The target is a PEGA domain-containing protein from Alcaligenaceae, possibly a single domain of it: MAVRVAVRPWGEVLINGRSRGVSPPLREISLAPGRYQVTVRNASAGDHSMTLTVAPDRPAVISHEFK

The starting binder is a nanobody, numbered sequentially along its chain: DVQLVESGGGLVQAGGSLRLSCAASGFTFGNSDMYWGRQAPGKGREWVSGISDDGNQKAYASSVKGRFTISRDNAKNTLYLQMNNLKPEDTALYYCVKVDWISGDGVSFAGFEEYWGQGTQVTVSS

Folding the sequences together gives this model.
């Protein structure tokens, strides 16, 4: 399943503790259906964590704005 | 419309310094988050450093932190990358990138679009 990614102004995206890269430019992560612990990390603003559920019939998005 | 023109690359010995510039036109530079990316020979693109539209937030890839400094001059529509203590592994084509955010519900964004410059070559010899 393609999971869209958008973190403003930028952030490192970790899925179950493993880095998938920095968004931007990372705009999409392929994940099998299931539940995931997601952390978005910005060096200036710190971490934001969420639980993501990926399902075959629902688009999923990892998005966050650091202020 | 959107134009990004990178300059300041060149050949430099390991340990040396270069300052890259990105001249921007065709949009309101001060409203855009920007970043530098690079692509080494035979490798994919790597995010190097980002800066928020007002310049108050900056970030660096771990491979360049402490050596590179991103900055911007919104009055001159120019983005900069100061590169110090250069290493052969920094050899790459460096790109200036503009990010446009696609609105979503609430405070979250649904996506983004990117506009790329042509790049400037940085070559670091040992």
């Amino acid at each position: 399943m393609a999971v869209r990614v958008a973190v403003r102004p930028w952030g490192e995206v970790l899925i179950n503790g493993r880095s998938r890269g920095v968004s931007p430019p990372l705009r999409e992560i392929s994940l099998a259906p299931g539940r995931y612990q997601v952390t978005v990390r910005n060096a200036s603003a710190g971490d934001h964590s969420m639980t993501l559920t990926v399902a075959p019939d629902r688009p999923a998005v990892i998005s966050h704005e650091f202020k | 419309d959107v134009q990004l023109v990178e300059s300041g690359g060149g050949l430099v010995q390991a340990g040396g310094s270069l300052r890259l510039s990105c001249a921007a036109s065709g949009f309101t530079f001060g409203n855009s988050d920007m970043y530098w990316g690079r692509q080494a020979p035979g490798k994919g693109r790597e995010w190097v450093s980002g800066i928020s539209d007002d310049g108050n937030q900056k970030a660096y890839a771990s491979s360049v932190k402490g050596r590179f400094t991103i900055s911007r001059d919104n009055a001159k529509n120019t983005l900069y990358l100061q590169m110090n203590n250069l290493k052969p592994e920094d050899t790459a084509l460096y790109y200036c990138v503009k990010v446009d955010w696609i609105s979503g519900d609430g405070v979250s964004f649904a996506g983004f679009e990117e506009y790329w410059g042509q790049g400037t070559q940085v070559t670091v010899s040992s």

All structures and binding effects described here are computed rather than measured.

## Round 1: G50D and E114N

In the starting binder, which serves as parent, G50D replaces a CDR2 glycine that grazes target W10, and E114N a CDR3 glutamate resting on target P25. With both substitutions, the binder is predicted to bind more loosely, and the parent is kept. The variant cannot be placed reliably on the target, so contacts do not explain the loss.

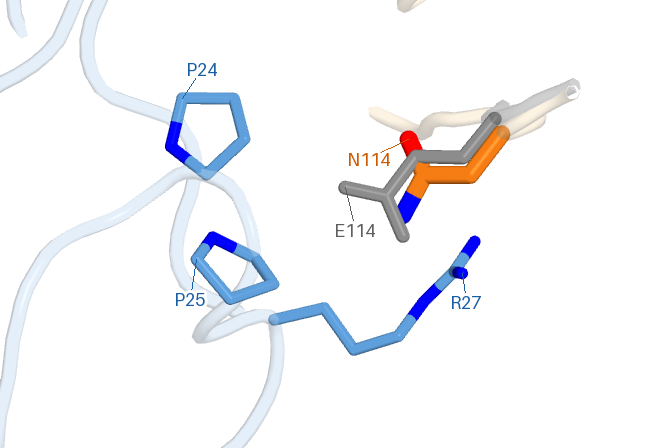
E114N near target P24, P25 and R27, overlaid on the parent's pose, with the old side chain gray, the new one orange and target residues blue. These views use one predicted model apiece and draw its polar contacts as dashes; the text goes by what most predictions agree on, which may be fewer bonds.

## Round 2: S52D and V107Y

S52D adds a charge where the binder's serine meets target P9, and V107Y enlarges a CDR3 residue with no stable target contact. The complex is predicted to be about as tight as the parent's, and neither substitution is carried forward. Its geometry is too uncertain to assign new contacts.

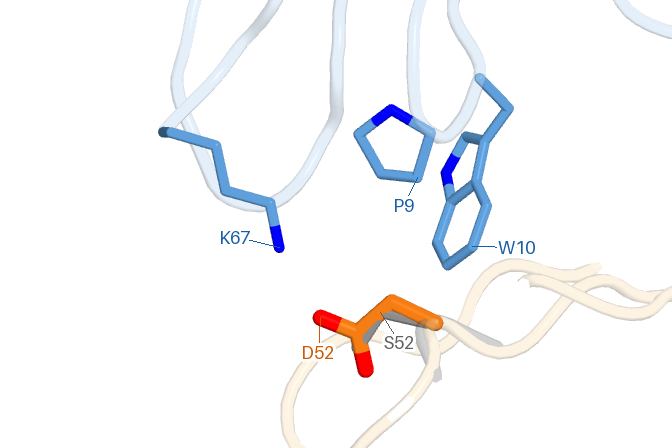
S52D with target P9, W10 and K67.

## Round 3: W101Q and F112W

W101Q and F112W alter two CDR3 aromatics. Binder W101 lies against target A6, V7, R8, P9 and P24, while binder F112 contacts target A6 and the P24–R27 loop, with a backbone hydrogen bond to R27. Binding is expected to decrease, so the parent stands. No dependable pose emerges. Glutamine may cover too little surface, or tryptophan may fit poorly at 112, but the effects cannot be separated.

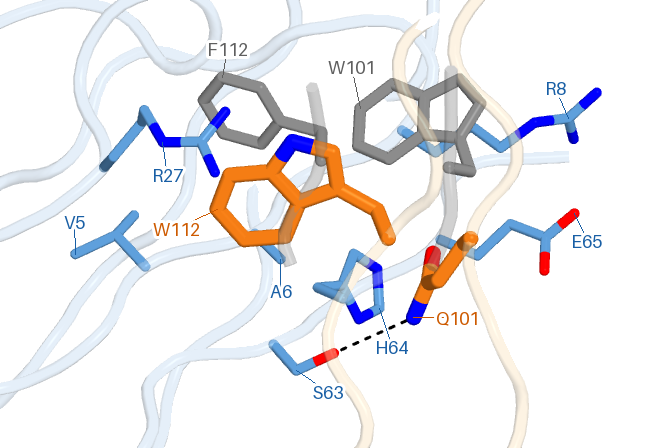
W101Q and F112W with target A6, R8, R27 and neighbouring residues.

## Round 4: A59Y and F112G

A59Y enlarges a CDR2 alanine touching target W10, and F112G removes the ring that lies along target P24–R27. The variant loses predicted affinity and is set aside. Its placement is uncertain, though glycine plausibly gives up nonpolar contact and makes CDR3 more flexible.

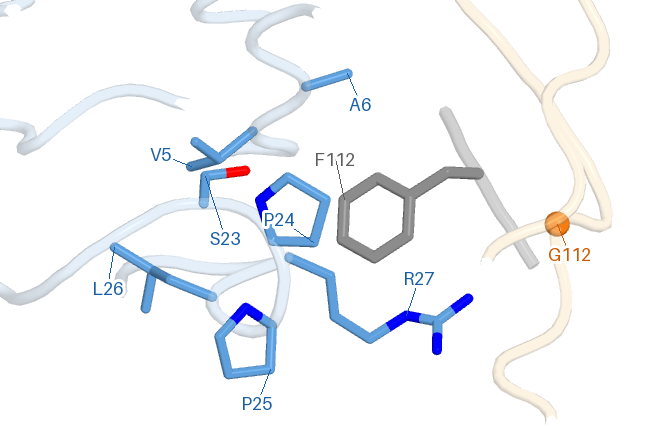
F112G overlaid on the parent's pose, with target A6 and P24–R27.

## Round 5: A110L and G111Q

A110L and G111Q lengthen adjacent CDR3 residues. The alanine has a backbone hydrogen bond to target R4, and the glycine only brushes target A6. The predicted change in binding is an increase, and the variant becomes the parent.

Binder L110 now makes a backbone hydrogen bond to target S63 and leans on target E65, while binder Q111 lightly meets target R4 and A6. Elsewhere, binder Q57 trades target P9 for S44, binder W101 leaves target A6, and binder D33 loses its salt bridge to target R8. Engaging the S63–E65 strand may outweigh these losses, although neither substitution can be credited alone.

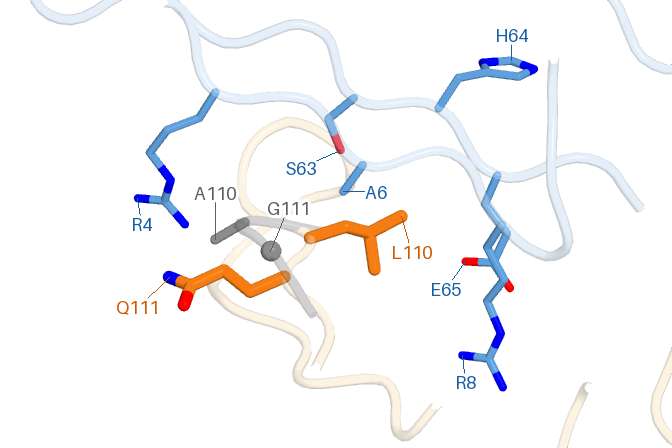
A110L and G111Q with target R4, A6, S63 and E65.

## Round 6: Y35F and Q57W

Y35F removes the hydroxyl from a CDR1 ring resting on target P24 and P25, and Q57W replaces a CDR2 glutamine touching target W10 and S44. Once both are introduced, the binder is predicted to bind more tightly, and this design becomes the parent.

Binder F35 keeps the proline contacts, whereas binder W57 spreads across target P9, W10, N42, S44, A45, F66 and K67. Binder L110 also reaches target H64. A broad indole seems well suited to this patch of proline, aromatic and small side chains, but its contribution is not isolated from that of Y35F.

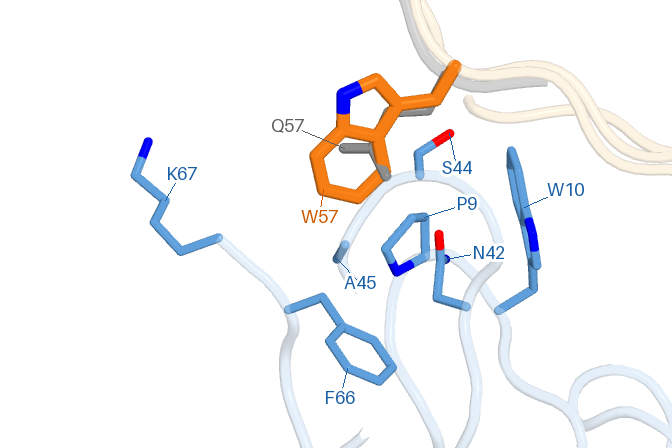
Q57W with target P9, W10, N42, S44, A45, F66 and K67.

## Round 7: A59I

A59I alone replaces the binder's small alanine beside target W10. The modelled complex is tighter than the parent's, and the substitution is carried forward. Isoleucine contacts the same tryptophan, and its branched hydrocarbon probably covers the ring better.

Adjustments elsewhere may contribute. Binder D33 regains its salt bridge to target R8, binder F35 exchanges target P25 for W10, and the binder's framework W47 moves from target W10 and V22 onto P24.

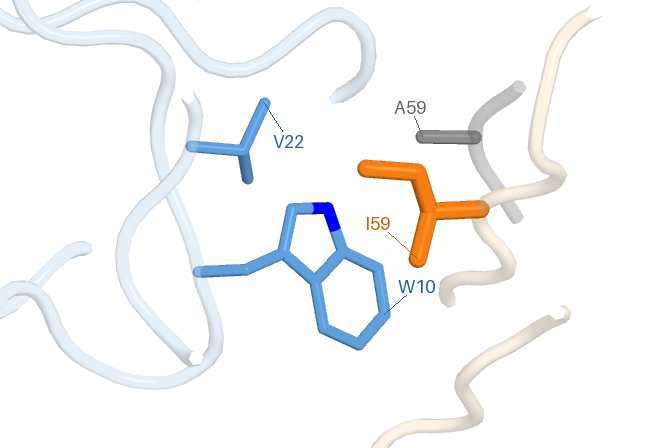
A59I with target W10 and V22.

## Round 8: W57V and K58Y

W57V shrinks the binder residue spanning the patch around target P9, W10 and F66, and K58Y replaces a lysine at the fringe of target W10. Binding is expected to fall sharply, and the parent is retained. Binder V57 touches only target W10, and Y58 is as peripheral as the lysine was. The loss of the indole's reach is therefore the likelier cause.

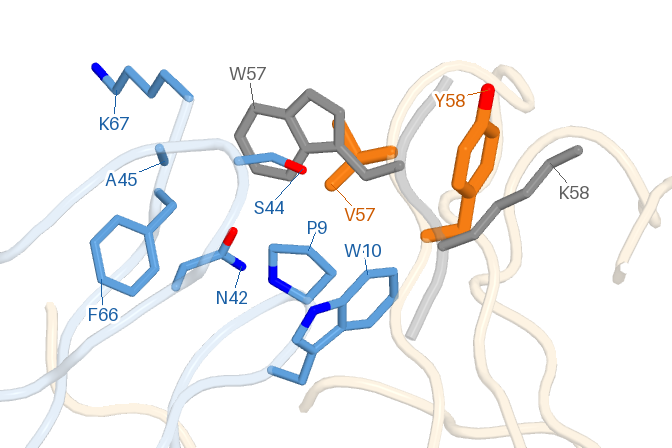
W57V and K58Y with target P9, W10, F66 and neighbouring residues.

## Round 9: K58S, F109I and L110T

K58S shortens the lysine skirting target W10. In CDR3, F109I replaces a ring now resting on target V61, and L110T a leucine that contacts target E65 and has a backbone hydrogen bond to target S63. The variant gains predicted affinity and becomes the parent.

Binder I109 takes over the interactions with target S63 and E65 and also meets A6, leaving binder T110 only glancing contact with target R4, A6 and V61. Binder W101 and F112 pick up target A6 and L26, respectively. CDR3 may thus sit better as a whole, though no single substitution is shown to be responsible.

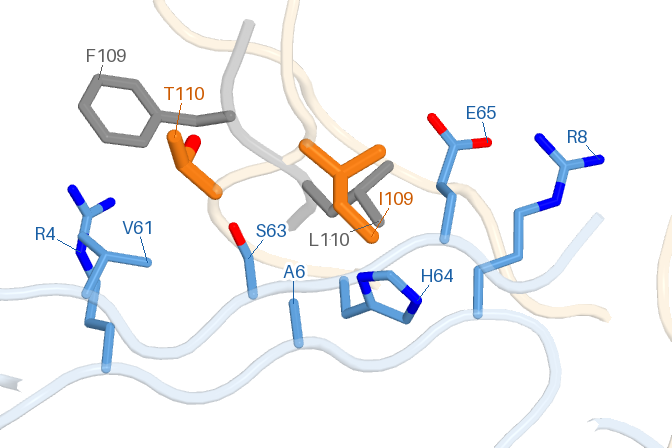
F109I and L110T with target A6, V61, S63 and E65.

## Round 10: G50P and F112S

G50P constrains the binder's backbone near target W10, and F112S puts a small polar group in place of the ring against target A6 and P24–R27. The computed effect is a large decrease in binding, so the parent stays. No reliable pose is available, but proline could distort CDR2, and serine would offer the target's prolines little nonpolar surface.

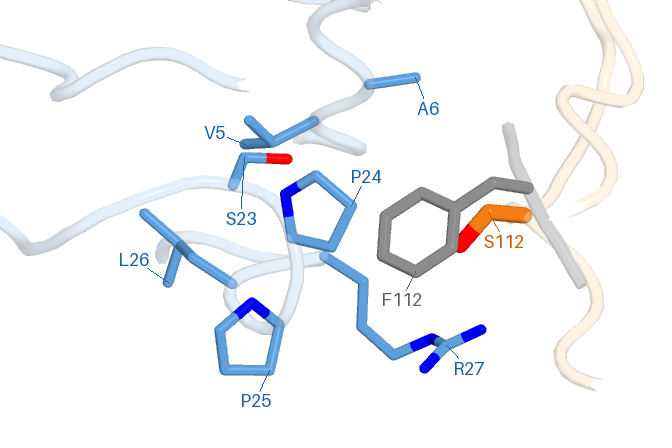
F112S overlaid on the parent's pose, with target A6 and P24–R27.

## Round 11: W57M and F112M

W57M and F112M exchange the binder's rings at the target's W10 patch and P24–R27 loop for flexible methionines. With these in place, the binder is predicted to hold the target more loosely, and both are dropped.

Binder M57 retains only target P9, W10 and S44, and binder M112 only target P24 and R27, including the backbone hydrogen bond. Binder I109 trades target E65 for V7, and binder T110 gains a backbone hydrogen bond to target R4. The narrower contacts of the methionines suggest that shape matters as well as hydrophobicity.

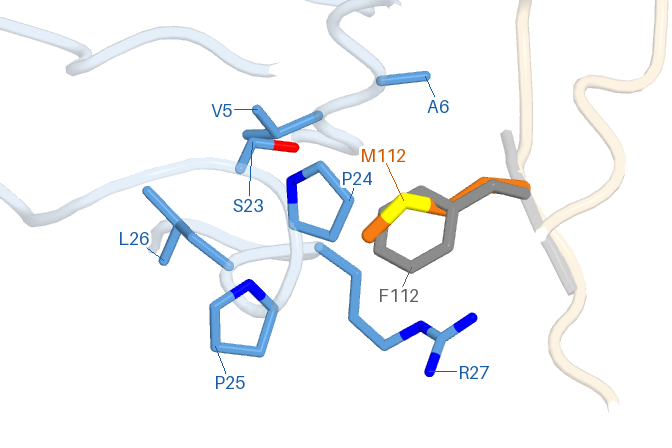
F112M with target A6 and P24–R27.

## Round 12: T110L and F112V

T110L restores leucine where threonine skims target R4, A6 and V61, and F112V shortens the side chain along target P24–R27. The complex is predicted to be far less tight, leaving the parent unchanged. Its arrangement is unresolved. Since an earlier parent accommodated L110, valine's short reach is the more probable cause, although leucine now has a different neighbour at 109.

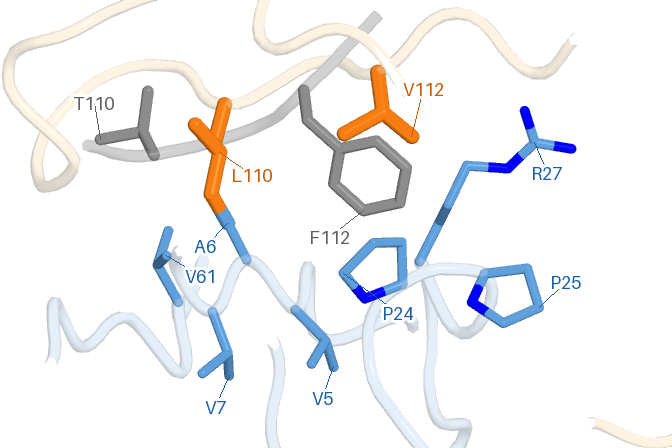
T110L and F112V with target A6, P24, P25, R27 and V61.

## Round 13: G50F and Q111H

G50F adds a ring where the binder's glycine scarcely reaches target W10, and Q111H replaces a glutamine now hydrogen-bonded to target R4. Binding is expected to drop steeply, and the parent is kept.

Binder H111 preserves the hydrogen bond and rests against target R4, while binder F50 meets target P9 and W10. However, the pose shifts, and binder D33, F35 and W57 lose contact with target P9, P24 and W10, respectively. The added bulk at 50 may win its contacts by displacing established ones.

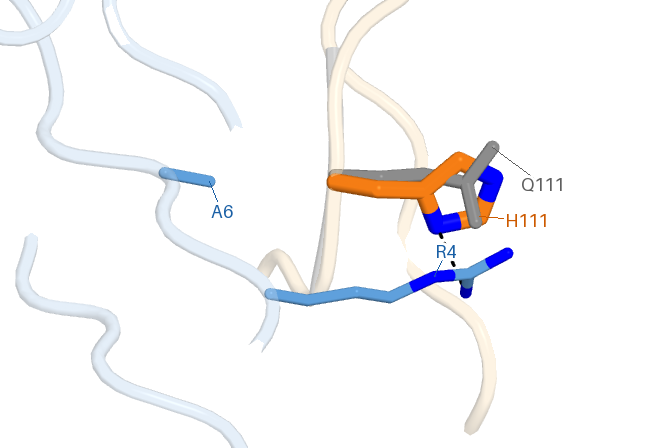
Q111H with target R4 and A6.

## Round 14: F35L, W101Y and E114Q

F35L removes a ring touching target W10 and P24, W101Y reduces the one covering target A6–P9 and P24, and E114Q neutralises a glutamate now salt-bridged to target R27. The variant loses much predicted affinity and is discarded. Without a trustworthy pose, reduced aromatic surface and the missing charge both remain possible explanations.

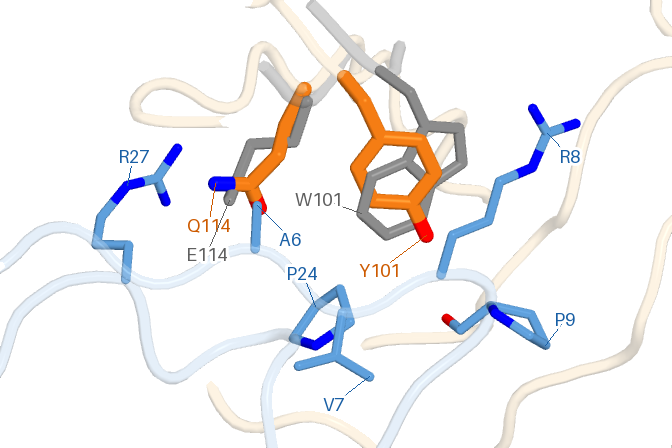
W101Y and E114Q overlaid on the parent's pose, with target A6–P9, P24 and R27.

## Round 15: I59Y, W101R and T110S

I59Y replaces the isoleucine on target W10, W101R the indole over target A6–P9 and P24, and T110S a threonine loosely adjoining target R4, A6 and V61. The predicted change is a large loss of binding, and the parent stands. The variant's contacts cannot be assigned. Arginine might be repelled by target R8, though tyrosine at 59 could also be too bulky.

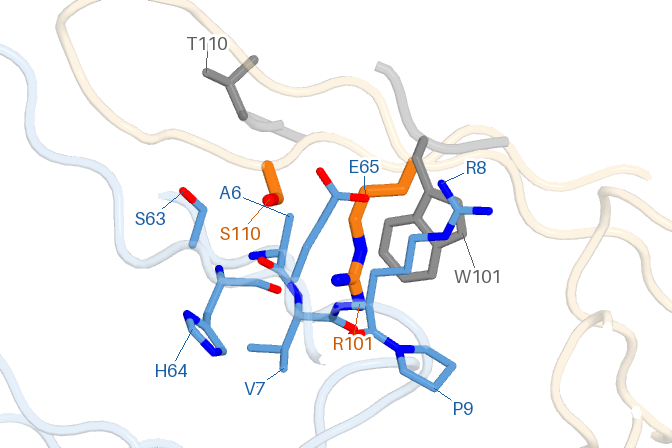
W101R and T110S overlaid on the parent's pose, with target A6–P9 and S63–E65.

## Round 16: I51V, D54I and F112V

In CDR2, I51V trims a residue in marginal contact with target W10, and D54I changes one with no persistent contact. F112V again removes the ring from target P24–R27. With all three, the binder is predicted to bind far more loosely, and none is retained. The pose is uncertain, but the similar result in round 12 points tentatively to the shared F112V.

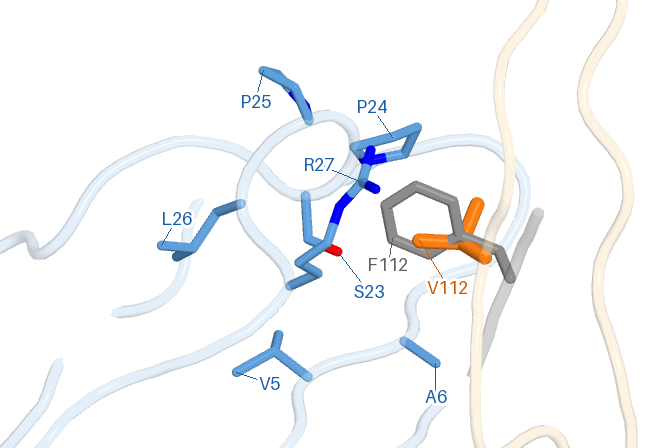
F112V with target A6 and P24–R27.

## Round 17: S58G

S58G removes the side chain of a binder residue that only grazes target W10. The modelled complex is about as tight as the parent's, so serine stays. Glycine makes the same faint contact, suggesting that the serine side chain contributes little.

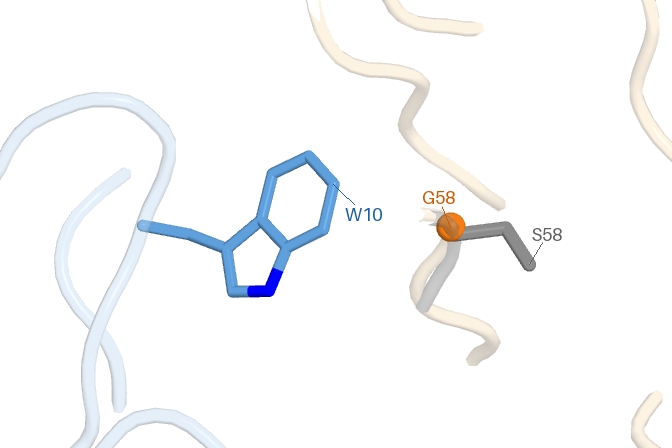
S58G with target W10.

## The resulting design and the target's preferences

The best design is the round 9 variant, which carries Y35F, Q57W, K58S, A59I, F109I, A110T and G111Q relative to the start. It is predicted to bind far better than the starting nanobody, and its interface is modelled with confidence.

Its sequence is: DVQLVESGGGLVQAGGSLRLSCAASGFTFGNSDMFWGRQAPGKGREWVSGISDDGNWSIYASSVKGRFTISRDNAKNTLYLQMNNLKPEDTALYYCVKVDWISGDGVSITQFEEYWGQGTQVTVSS

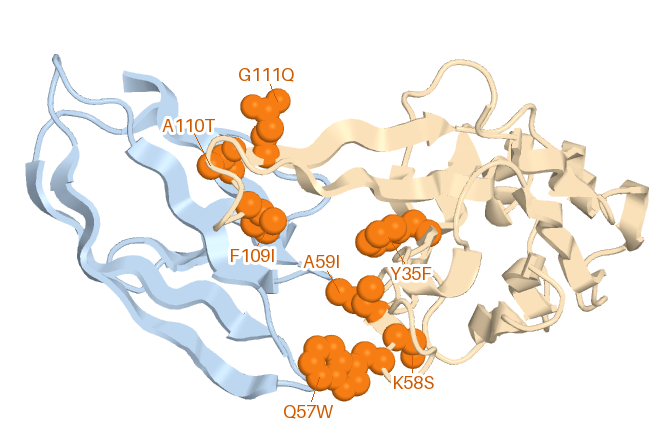
The whole final complex, with the target pale blue, the binder pale orange and side chains that differ from the start shown as orange spheres.

The predictions favor a binder built around broad aromatic contacts: W57 on the patch around target W10 and F66, W101 across target A6–P9, and F112 along target P24–R27. Binder F35 and W47 add rings against the proline-rich loop, and isoleucine suits position 59 better than alanine, the only gain traced to a single substitution. Binder I109 supplies nonpolar contact and a backbone hydrogen bond at the target's S63–E65 strand.

Around this core, the favored design meets the target's arginines with acidic or polar partners. Binder D33 and D53 form salt bridges with target R8, which also has a backbone hydrogen bond with binder N31. Binder E114 pairs with target R27, and binder Q111 hydrogen-bonds to target R4. Binder positions 58 and 110 are peripheral in this design and accommodate small residues.

The predictions argue against shrinking binder W57 or replacing binder G50, W101 or F112. Every such variant fares worse, although each also carries another substitution. On that evidence, they favor keeping glycine at 50 and preserving the particular rings at 57, 101 and 112.